The starting design was a 114-residue nanobody (VHH) set against a cystatin domain-containing protein from Pentapetalae, with its loops spanning a strand and a helix of the target. The structures and binding effects described here were all computed, not measured.

Target sequence: MAKGTLHQFTTFLTLLLLTVILFHSFQVNGLGGRIVGGRTKVKNVKSNQEIQQLGRYCVEEYNRGQQRFHHGSGGQRLSFDEVVEAETQVVSGIKYYLKISAVKPNGVPKNFDAVVVVKAWENYRELLNFSPSKNN

Starting design: QVQLVESGGGLVQAEGSLRLSCLVSGDYFGYSSMGWYRQAPGKQREFVARISVSGSTRYADSVRGRFTISKDNSKKTLYLQMGSLQPEDTAVYYCRLFPSYTYWGQGTQVTVSS

In silico complex, binder last:
């Protein structure tokens, strides 16, 4: 009983130290890009509530920017449909690469590519890029 | 193909002001978070300010309250209004689009005399 607990404790401490080291390295390098992990595909995206909520956040952030910087009718507002694909990458936090289905007013669903960084320990989210998918 | 052209630098007295501009070519303006970085001689390039896709802003602690980042989508231009300038703000200033573009343009020199 005690033997397994000590090994698990040592393993947990090692993982925690690696996490702290990666976190400090990402902070020193600013907004990422220089120290990154590989991109990992997310399974079961459509049923993943956290991913779907993140996709909705991206669409809402894009809409907010369109309204703020294009002082006119709000005819470019997108309605979030769903996230259809997602990948993650460890950076100065977790960078999400989302393929999002969203709808222009009176239009059909189209895909958009979004990049969003989340630093949960800082309660921080930022949409870095949101653009129409190139393969229309 | 995205090109970034910084301008607006120059020599200014301490406590003075400058406005930097970054003209962005290509179709990605308005789709990207954008920011300013600077590099003083002998130092690493450092973050200055960023404006998100939604217009939310972030600043380095050393410039908060003195610098304002903004953009004008119709002109495809990112701005940095710099006030209360100090000699420590002397650097080459660069603009950047996130996350897909790592090009650093030629930058624009800002020199603050005491």
């Amino acid at each position: 009983m005690a033997k397994g607990t000590l090994h698990q404790f040592t393993t947990f401490l090692t993982l925690l130290l690696l996490t702290v080291i990666l976190f400090h390295s990402f902070q020193v390098n600013g907004l990422g890009g220089r120290i990154v992990g590989g991109r990992t595909k997310v399974k079961n995206v459509k049923s993943n509530q956290e991913i779907q909520q993140l996709g909705r956040y991206c669409v809402e952030e894009y809409n907010r920017g369109q309204q703020r910087f294009h002082h006119g009718s709000g005819g470019q507002r997108l309605s979030f449909d769903e996230v259809v694909e997602a990948e993650t990458q460890v950076v100065s936090g977790i960078k999400y690469y989302l393929k999002i289905s969203a709808v222009k007013p009176n239009g059909v669903p189209k895909n958009f590519d979004a990049v969003v960084v989340v630093k949960a320990w800082e309660n921080y989210r930022e949409l870095l890029n949101f653009s129409p998918s190139k393969n229309n | 193909q995205v090109q970034l052209v910084e301008s607006g630098g120059g020599l200014v007295q301490a406590e003075g002001s400058l406005r930097l501009s970054c003209l962005v070519s290509g179709d990605y303006f308005g789709y990207s978070s954008m920011g300013w970085y600077r590099q003083a001689p002998g130092k690493q390039r450092e973050f200055v300010a960023r404006i998100s896709v939604s217009g939310s802003t972030r600043y380095a602690d050393s410039v908060r309250g003195r610098f304002t980042i903004s953009k004008d989508n119709s002109k495809k231009t990112l701005y940095l209004q710099m006030g209360s300038l100090q000699p420590e703000d002397t650097a080459v200033y660069y603009c950047r689009l996130f996350p897909s573009y790592t090009y650093w343009g030629q930058g624009t020199q800002v020199t603050v005399s005491s």

Residues are numbered sequentially along each chain, not by an antibody scheme. In CDR1, the backbones of Tyr31 and Ser33 hydrogen-bonded to those of target Phe130 and Leu128, while Ser32 bonded to target Asn129. CDR2 reached from the target's Glu126 on the strand to its Glu61, Tyr62 and Arg68 on the helix. Framework Lys71 and Asn73 rested on target Phe69, and CDR3's Pro99 lay against target Val115, Leu128 and Asn129.

## Mutant 1: p.Gly55Pro

The p.Gly55Pro mutation was expected to lower affinity for the target sharply. Gly55 in CDR2 had made a backbone hydrogen bond to target Arg68, and the mutant could not be placed reliably. Proline's rigid ring may have excluded a loop shape that glycine allowed. The starting design remained the working design.

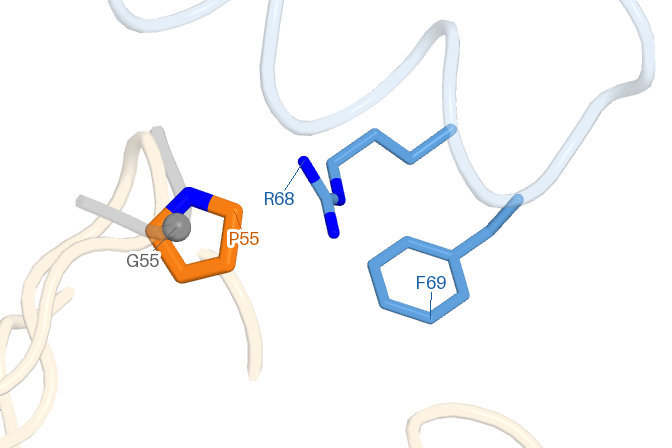
The p.Gly55Pro site near target Arg68 and Phe69, with the old residue gray, the new one orange and the target's residues blue. Throughout, dashed lines are the polar contacts of just the one model drawn; the text follows the consensus of the predictions, so the two can differ.

## Mutant 2: p.Ser33Phe

With p.Ser33Phe, the binder was predicted to grip the target far worse. Ser33 had hydrogen-bonded to target Glu126 and nestled against Leu128. No dependable pose emerged, but phenylalanine lacks the hydroxyl and probably crowded the paired backbones. It was dropped.

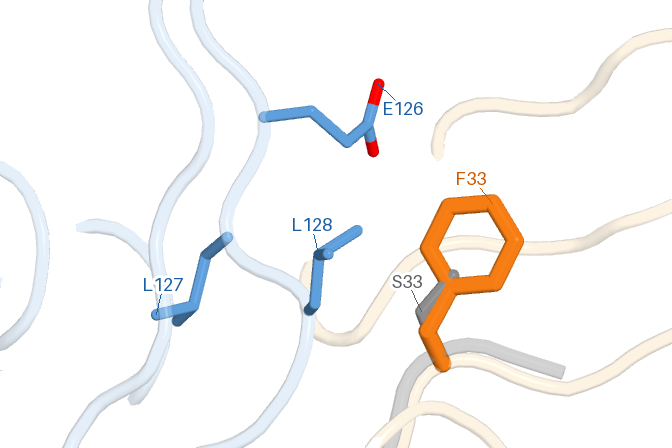
The p.Ser33Phe mutation beside target Glu126, Leu127 and Leu128.

## Mutant 3: p.Ser32Arg/p.Ser33Asn/p.Arg50Thr

According to the prediction, p.Ser32Arg/p.Ser33Asn/p.Arg50Thr bound far worse than the working design and was discarded. It replaced both serines that bonded to the target strand and removed CDR2's salt bridge from Arg50 to target Glu126. The pose was uncertain, and no single mutation could be blamed.

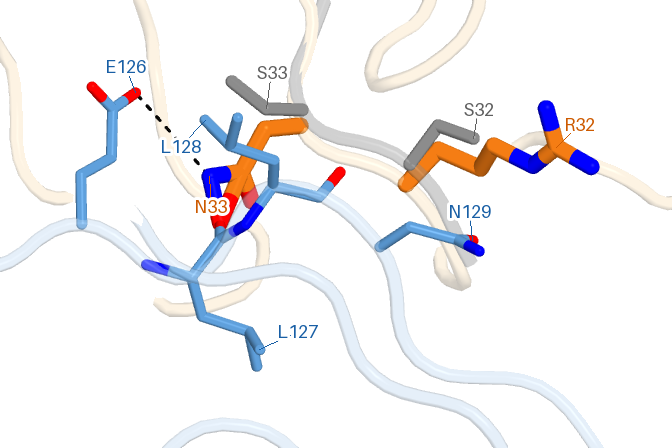
The p.Ser32Arg and p.Ser33Asn mutations along target Glu126 to Asn129.

## Mutant 4: p.Ser32Gln

In silico, the affinity of p.Ser32Gln declined relative to the working design. Glutamine can hydrogen-bond, as Ser32 did to target Asn129, but the mutant had no convincing pose. The longer side chain may have fitted poorly so close to the strand, and serine stayed.

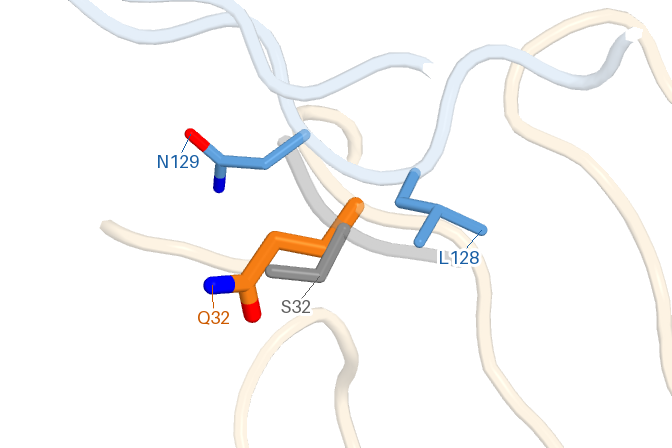
The p.Ser32Gln mutation next to target Leu128 and Asn129.

## Mutant 5: p.Tyr28Glu/p.Ser54Gln/p.Arg58Phe

After p.Tyr28Glu/p.Ser54Gln/p.Arg58Phe, the binder was modelled to hold the target far more loosely. Tyr28 in CDR1 had made no lasting contact. In CDR2, Arg58 had only grazed target Tyr124, whereas Ser54 had hydrogen-bonded to target Glu61. Losing that bond was a plausible cause, though the combined changes and unresolved pose left this open. None was kept.

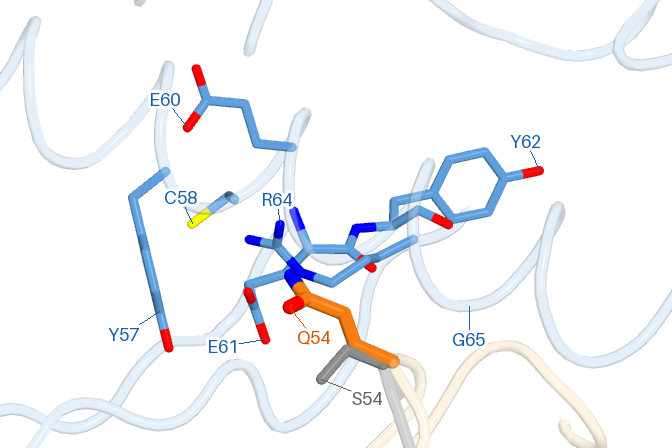
The p.Ser54Gln mutation near target Glu61, Tyr62 and Arg64, with the mutant laid onto the earlier design's pose.

## Mutant 6: p.Tyr101Asp

The p.Tyr101Asp mutation was expected to raise affinity for the target. Neither the aromatic ring nor the small acid at this CDR3 position touched the target consistently, so contacts did not explain the gain. This mutant became the working design.

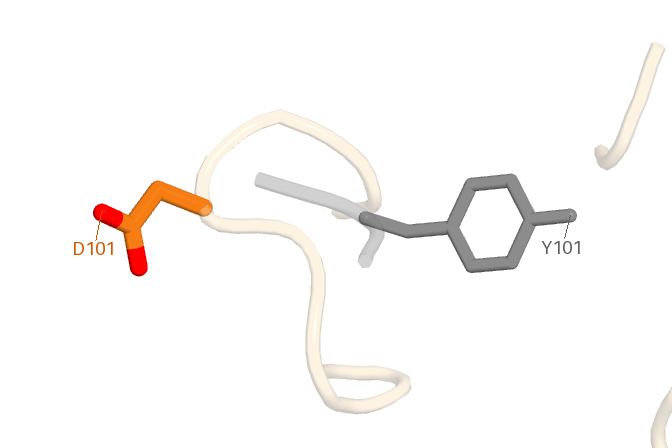
The p.Tyr101Asp mutation, with the old binder laid onto the new pose and no target residue close enough to draw.

## Mutant 7: p.Ser52Arg

With p.Ser52Arg, the predicted grip on the target was about the same. Ser52 in CDR2 had by then only brushed target Glu126, while arginine lay against it and formed a salt bridge. Since the binder's Arg50 already paired with that acid, another positive charge may have added little. It was not adopted.

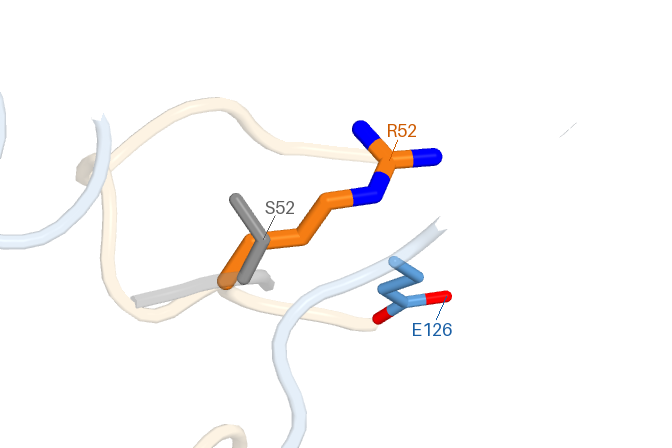
The p.Ser52Arg mutation beside target Glu126.

## Mutant 8: p.Gly55Asp

According to the prediction, p.Gly55Asp bound far worse than the working design. Aspartate leaned on target Arg68 but formed no salt bridge, and the backbone hydrogen bond disappeared. Together with the proline result, this suggested that the loop needed glycine's small size or backbone freedom, so Gly55 stayed.

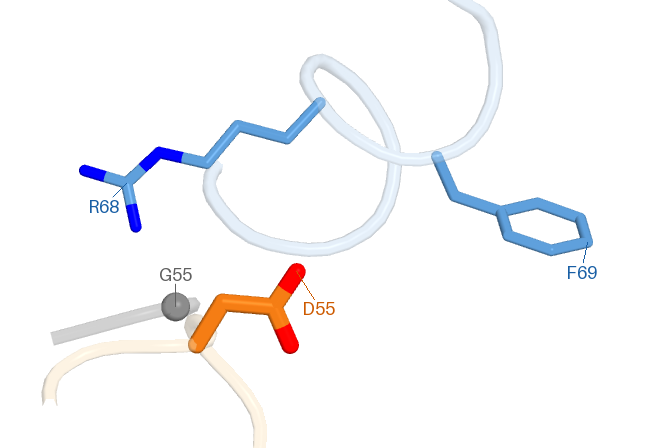
The p.Gly55Asp mutation near target Arg68 and Phe69.

## Mutant 9: p.Ile51Arg

In silico, p.Ile51Arg lost affinity relative to the working design. Ile51 in CDR2 had lightly touched target Phe69, and arginine made no stable contact. A long, charged side chain probably suited this greasy spot poorly, or disturbed the base of the loop. Isoleucine was retained.

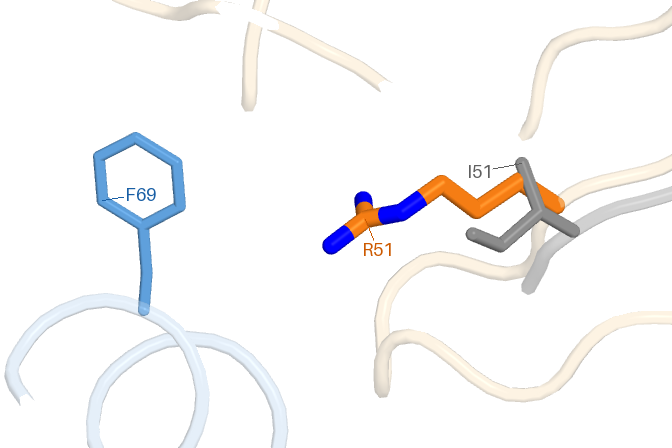
The p.Ile51Arg mutation near target Phe69.

## Mutant 10: p.Ser32Arg

After p.Ser32Arg, the binder was predicted to hold on more loosely than the working design. Arginine still hydrogen-bonded to target Asn129 and also pressed against it, but the binder's Tyr31 lost its backbone bond to that residue. As with glutamine, extra length seemed to unsettle CDR1, and the mutation was dropped.

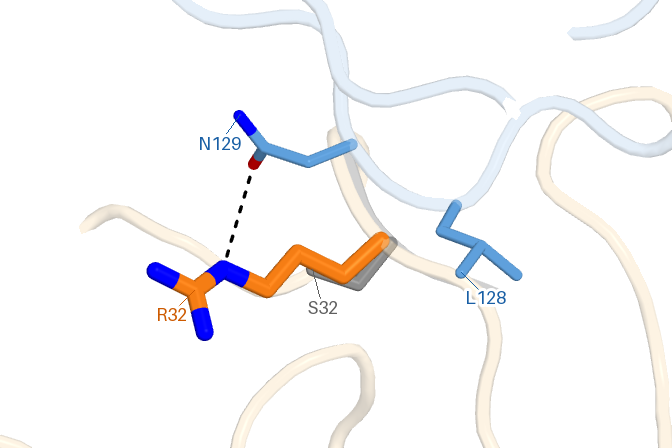
The p.Ser32Arg mutation beside target Leu128 and Asn129.

## Mutant 11: p.Arg50Gln/p.Ile51Tyr/p.Phe98Leu

The p.Arg50Gln/p.Ile51Tyr/p.Phe98Leu combination was expected to lower affinity and was set aside. Gln50 reduced the salt bridge with target Glu126 to a hydrogen bond, and the binder's Ser33 switched its bond from Glu126 to the backbone of target Leu127. Tyr51 settled on target Phe69 while the binder's Lys71 left it. In CDR3, Leu98 preserved the contact with target Leu128. Weaker pairing with Glu126 was a plausible cause, but was not isolated.

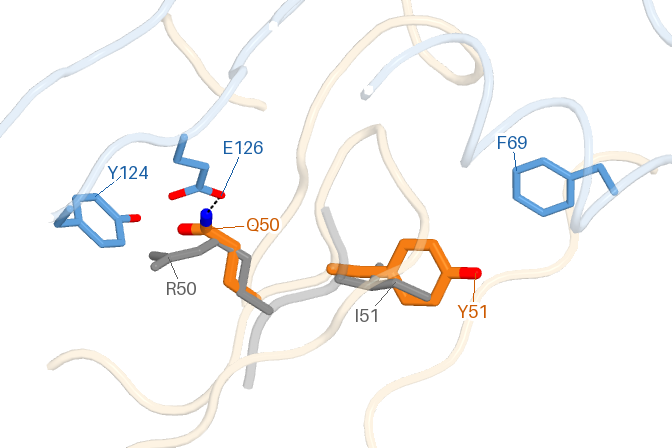
The p.Arg50Gln and p.Ile51Tyr mutations with target Phe69, Tyr124 and Glu126.

## Mutant 12: p.Ser52Leu

With p.Ser52Leu, the binder was computed to grip the target better. Leucine packed against target Glu126, which serine had only skimmed. The binder's Arg58 gained a hydrogen bond to target Tyr124, and its Asn73 came away from target Phe69. Given arginine's neutral result here, a compact nonpolar group may have covered the glutamate's carbon stem without the cost of crowding positive charges. This became the working design.

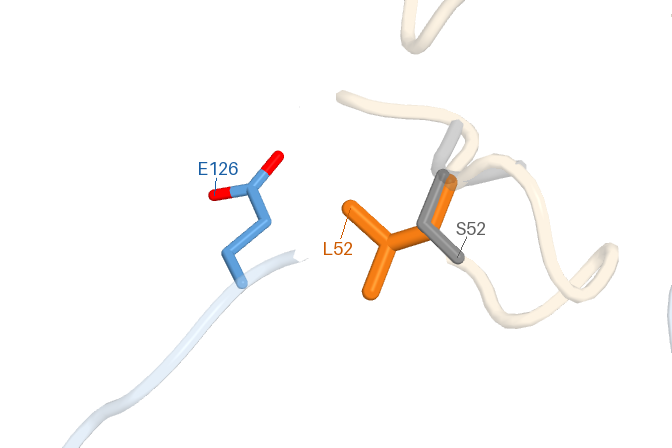
The p.Ser52Leu mutation beside target Glu126.

## Mutant 13: p.Ile51Tyr/p.Leu52Val/p.Ser56Glu

According to the prediction, p.Ile51Tyr/p.Leu52Val/p.Ser56Glu bound worse than the working design and was not kept. Tyr51 rested on target Phe69, as Ile51 by then did, and the binder's Asn73 returned to that ring. Val52 still met target Glu126, and Glu56, like serine, only grazed target Arg68. These similar contacts did not account for the decline.

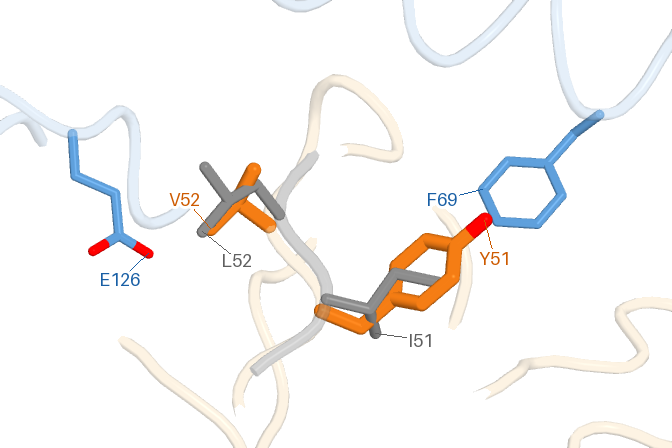
The p.Ile51Tyr and p.Leu52Val mutations with target Phe69 and Glu126.

## Mutant 14: p.Ser56Thr

In silico, the affinity of p.Ser56Thr was on par with the working design. Both residues made only glancing contact with target Arg68 from CDR2, so threonine's extra methyl group apparently had little to engage. Serine stayed.

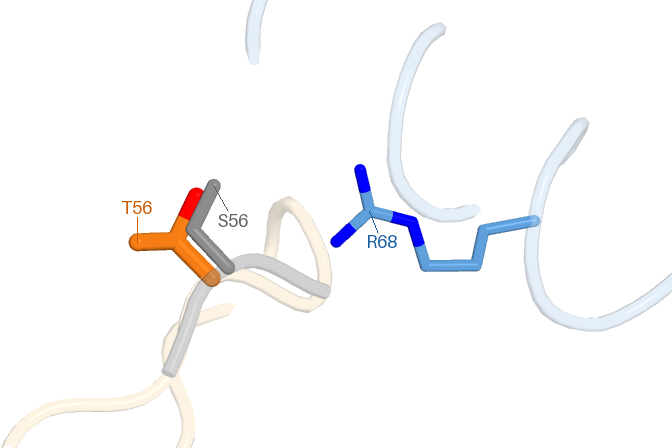
The p.Ser56Thr mutation near target Arg68.

## Mutant 15: p.Gly30Asp/p.Arg58Lys/p.Thr102Ser

After p.Gly30Asp/p.Arg58Lys/p.Thr102Ser, the binder was modelled to hold the target more tightly. Lys58 kept the hydrogen bond to target Tyr124 but lost arginine's packing against it. Positions 30 in CDR1 and 102 in CDR3 had no persistent target contact before or after. The contacts did not explain the gain or single out a mutation, and all three entered the working design.

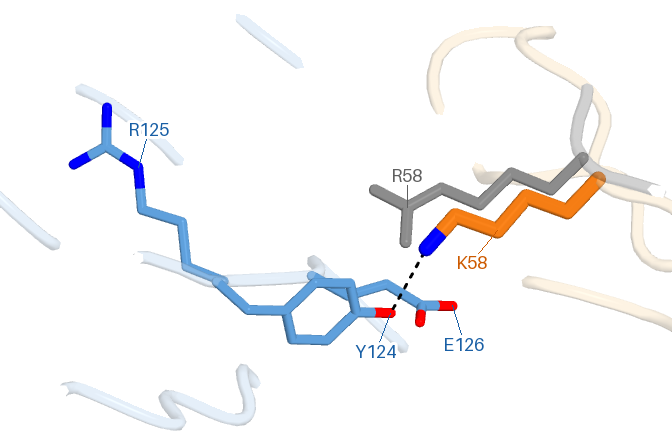
The p.Arg58Lys mutation beside target Tyr124, Arg125 and Glu126.

## Mutant 16: p.Ser56Glu

The p.Ser56Glu mutation was expected to leave affinity intact. Ser56 now hydrogen-bonded to target Arg68, whereas glutamate only brushed it despite their opposite charges. Serine was retained. This tolerance hinted that mutant 13 had suffered from its changes at 51 or 52, although the background differed.

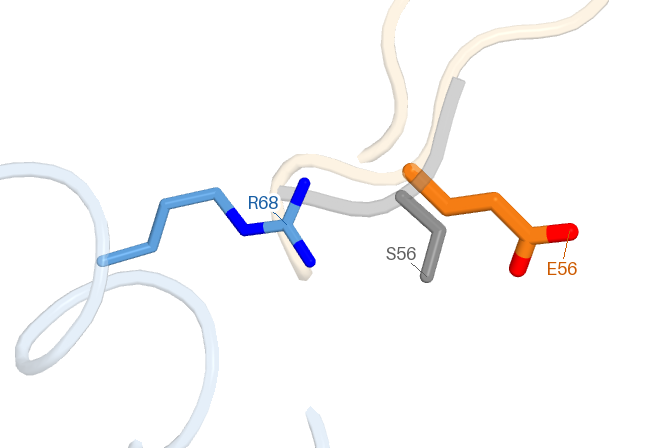
The p.Ser56Glu mutation near target Arg68.

## Mutant 17: p.Pro99Ala

With p.Pro99Ala, the binder was predicted to grip about as well as before. Alanine gave up proline's contact with target Leu128 and only skimmed Val115 and Asn129. The binder's Phe98 gained a backbone hydrogen bond to target Asn129 while its Tyr31 lost one. These shifts may have balanced out, and proline stayed.

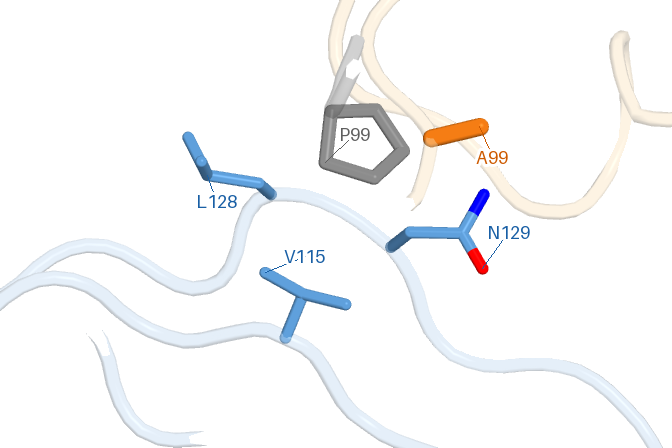
The p.Pro99Ala mutation near target Val115, Leu128 and Asn129.

## Final design and what the predictions favored

The best design was mutant 15, carrying p.Gly30Asp/p.Ser52Leu/p.Arg58Lys/p.Tyr101Asp/p.Thr102Ser. It was predicted to bind far better than the starting design, with a confidently modelled interface.

Final design: QVQLVESGGGLVQAEGSLRLSCLVSGDYFDYSSMGWYRQAPGKQREFVARILVSGSTKYADSVRGRFTISKDNSKKTLYLQMGSLQPEDTAVYYCRLFPSDSYWGQGTQVTVSS

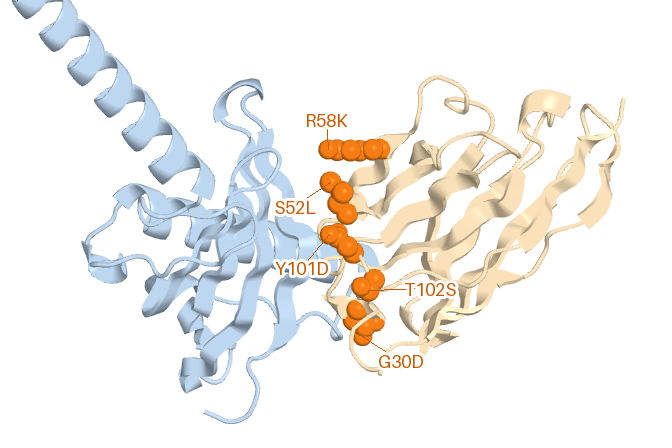
The final complex, with the target pale blue, the binder pale orange and side chains that differ from the start as orange spheres.

Along the target strand, the predictions favored backbone pairing through the binder's Tyr31 and Ser33, with small hydroxyl side chains at 32 and 33. Target Glu126 was best served by the binder's Ser33, a positive charge at 50 (though Arg50 was never changed alone) and nonpolar leucine at 52. Lys58 supplied a hydrogen bond to target Tyr124. Phe98 and Pro99 covered target Leu128, although alanine was tolerated at 99.

On the helix side, the predictions favored glycine at binder position 55 and isoleucine at 51, against target Phe69. Ser54, also changed only in combination, bonded to target Glu61, while position 56 accepted serine, threonine or glutamate. Away from the contacts, Asp101 helped for reasons that remained unclear.

The changes to avoid were larger side chains at binder positions 32 and 33, proline or aspartate at 55, and arginine at 51. Adding an opposite charge beside target Arg68 or Glu126 brought no predicted gain.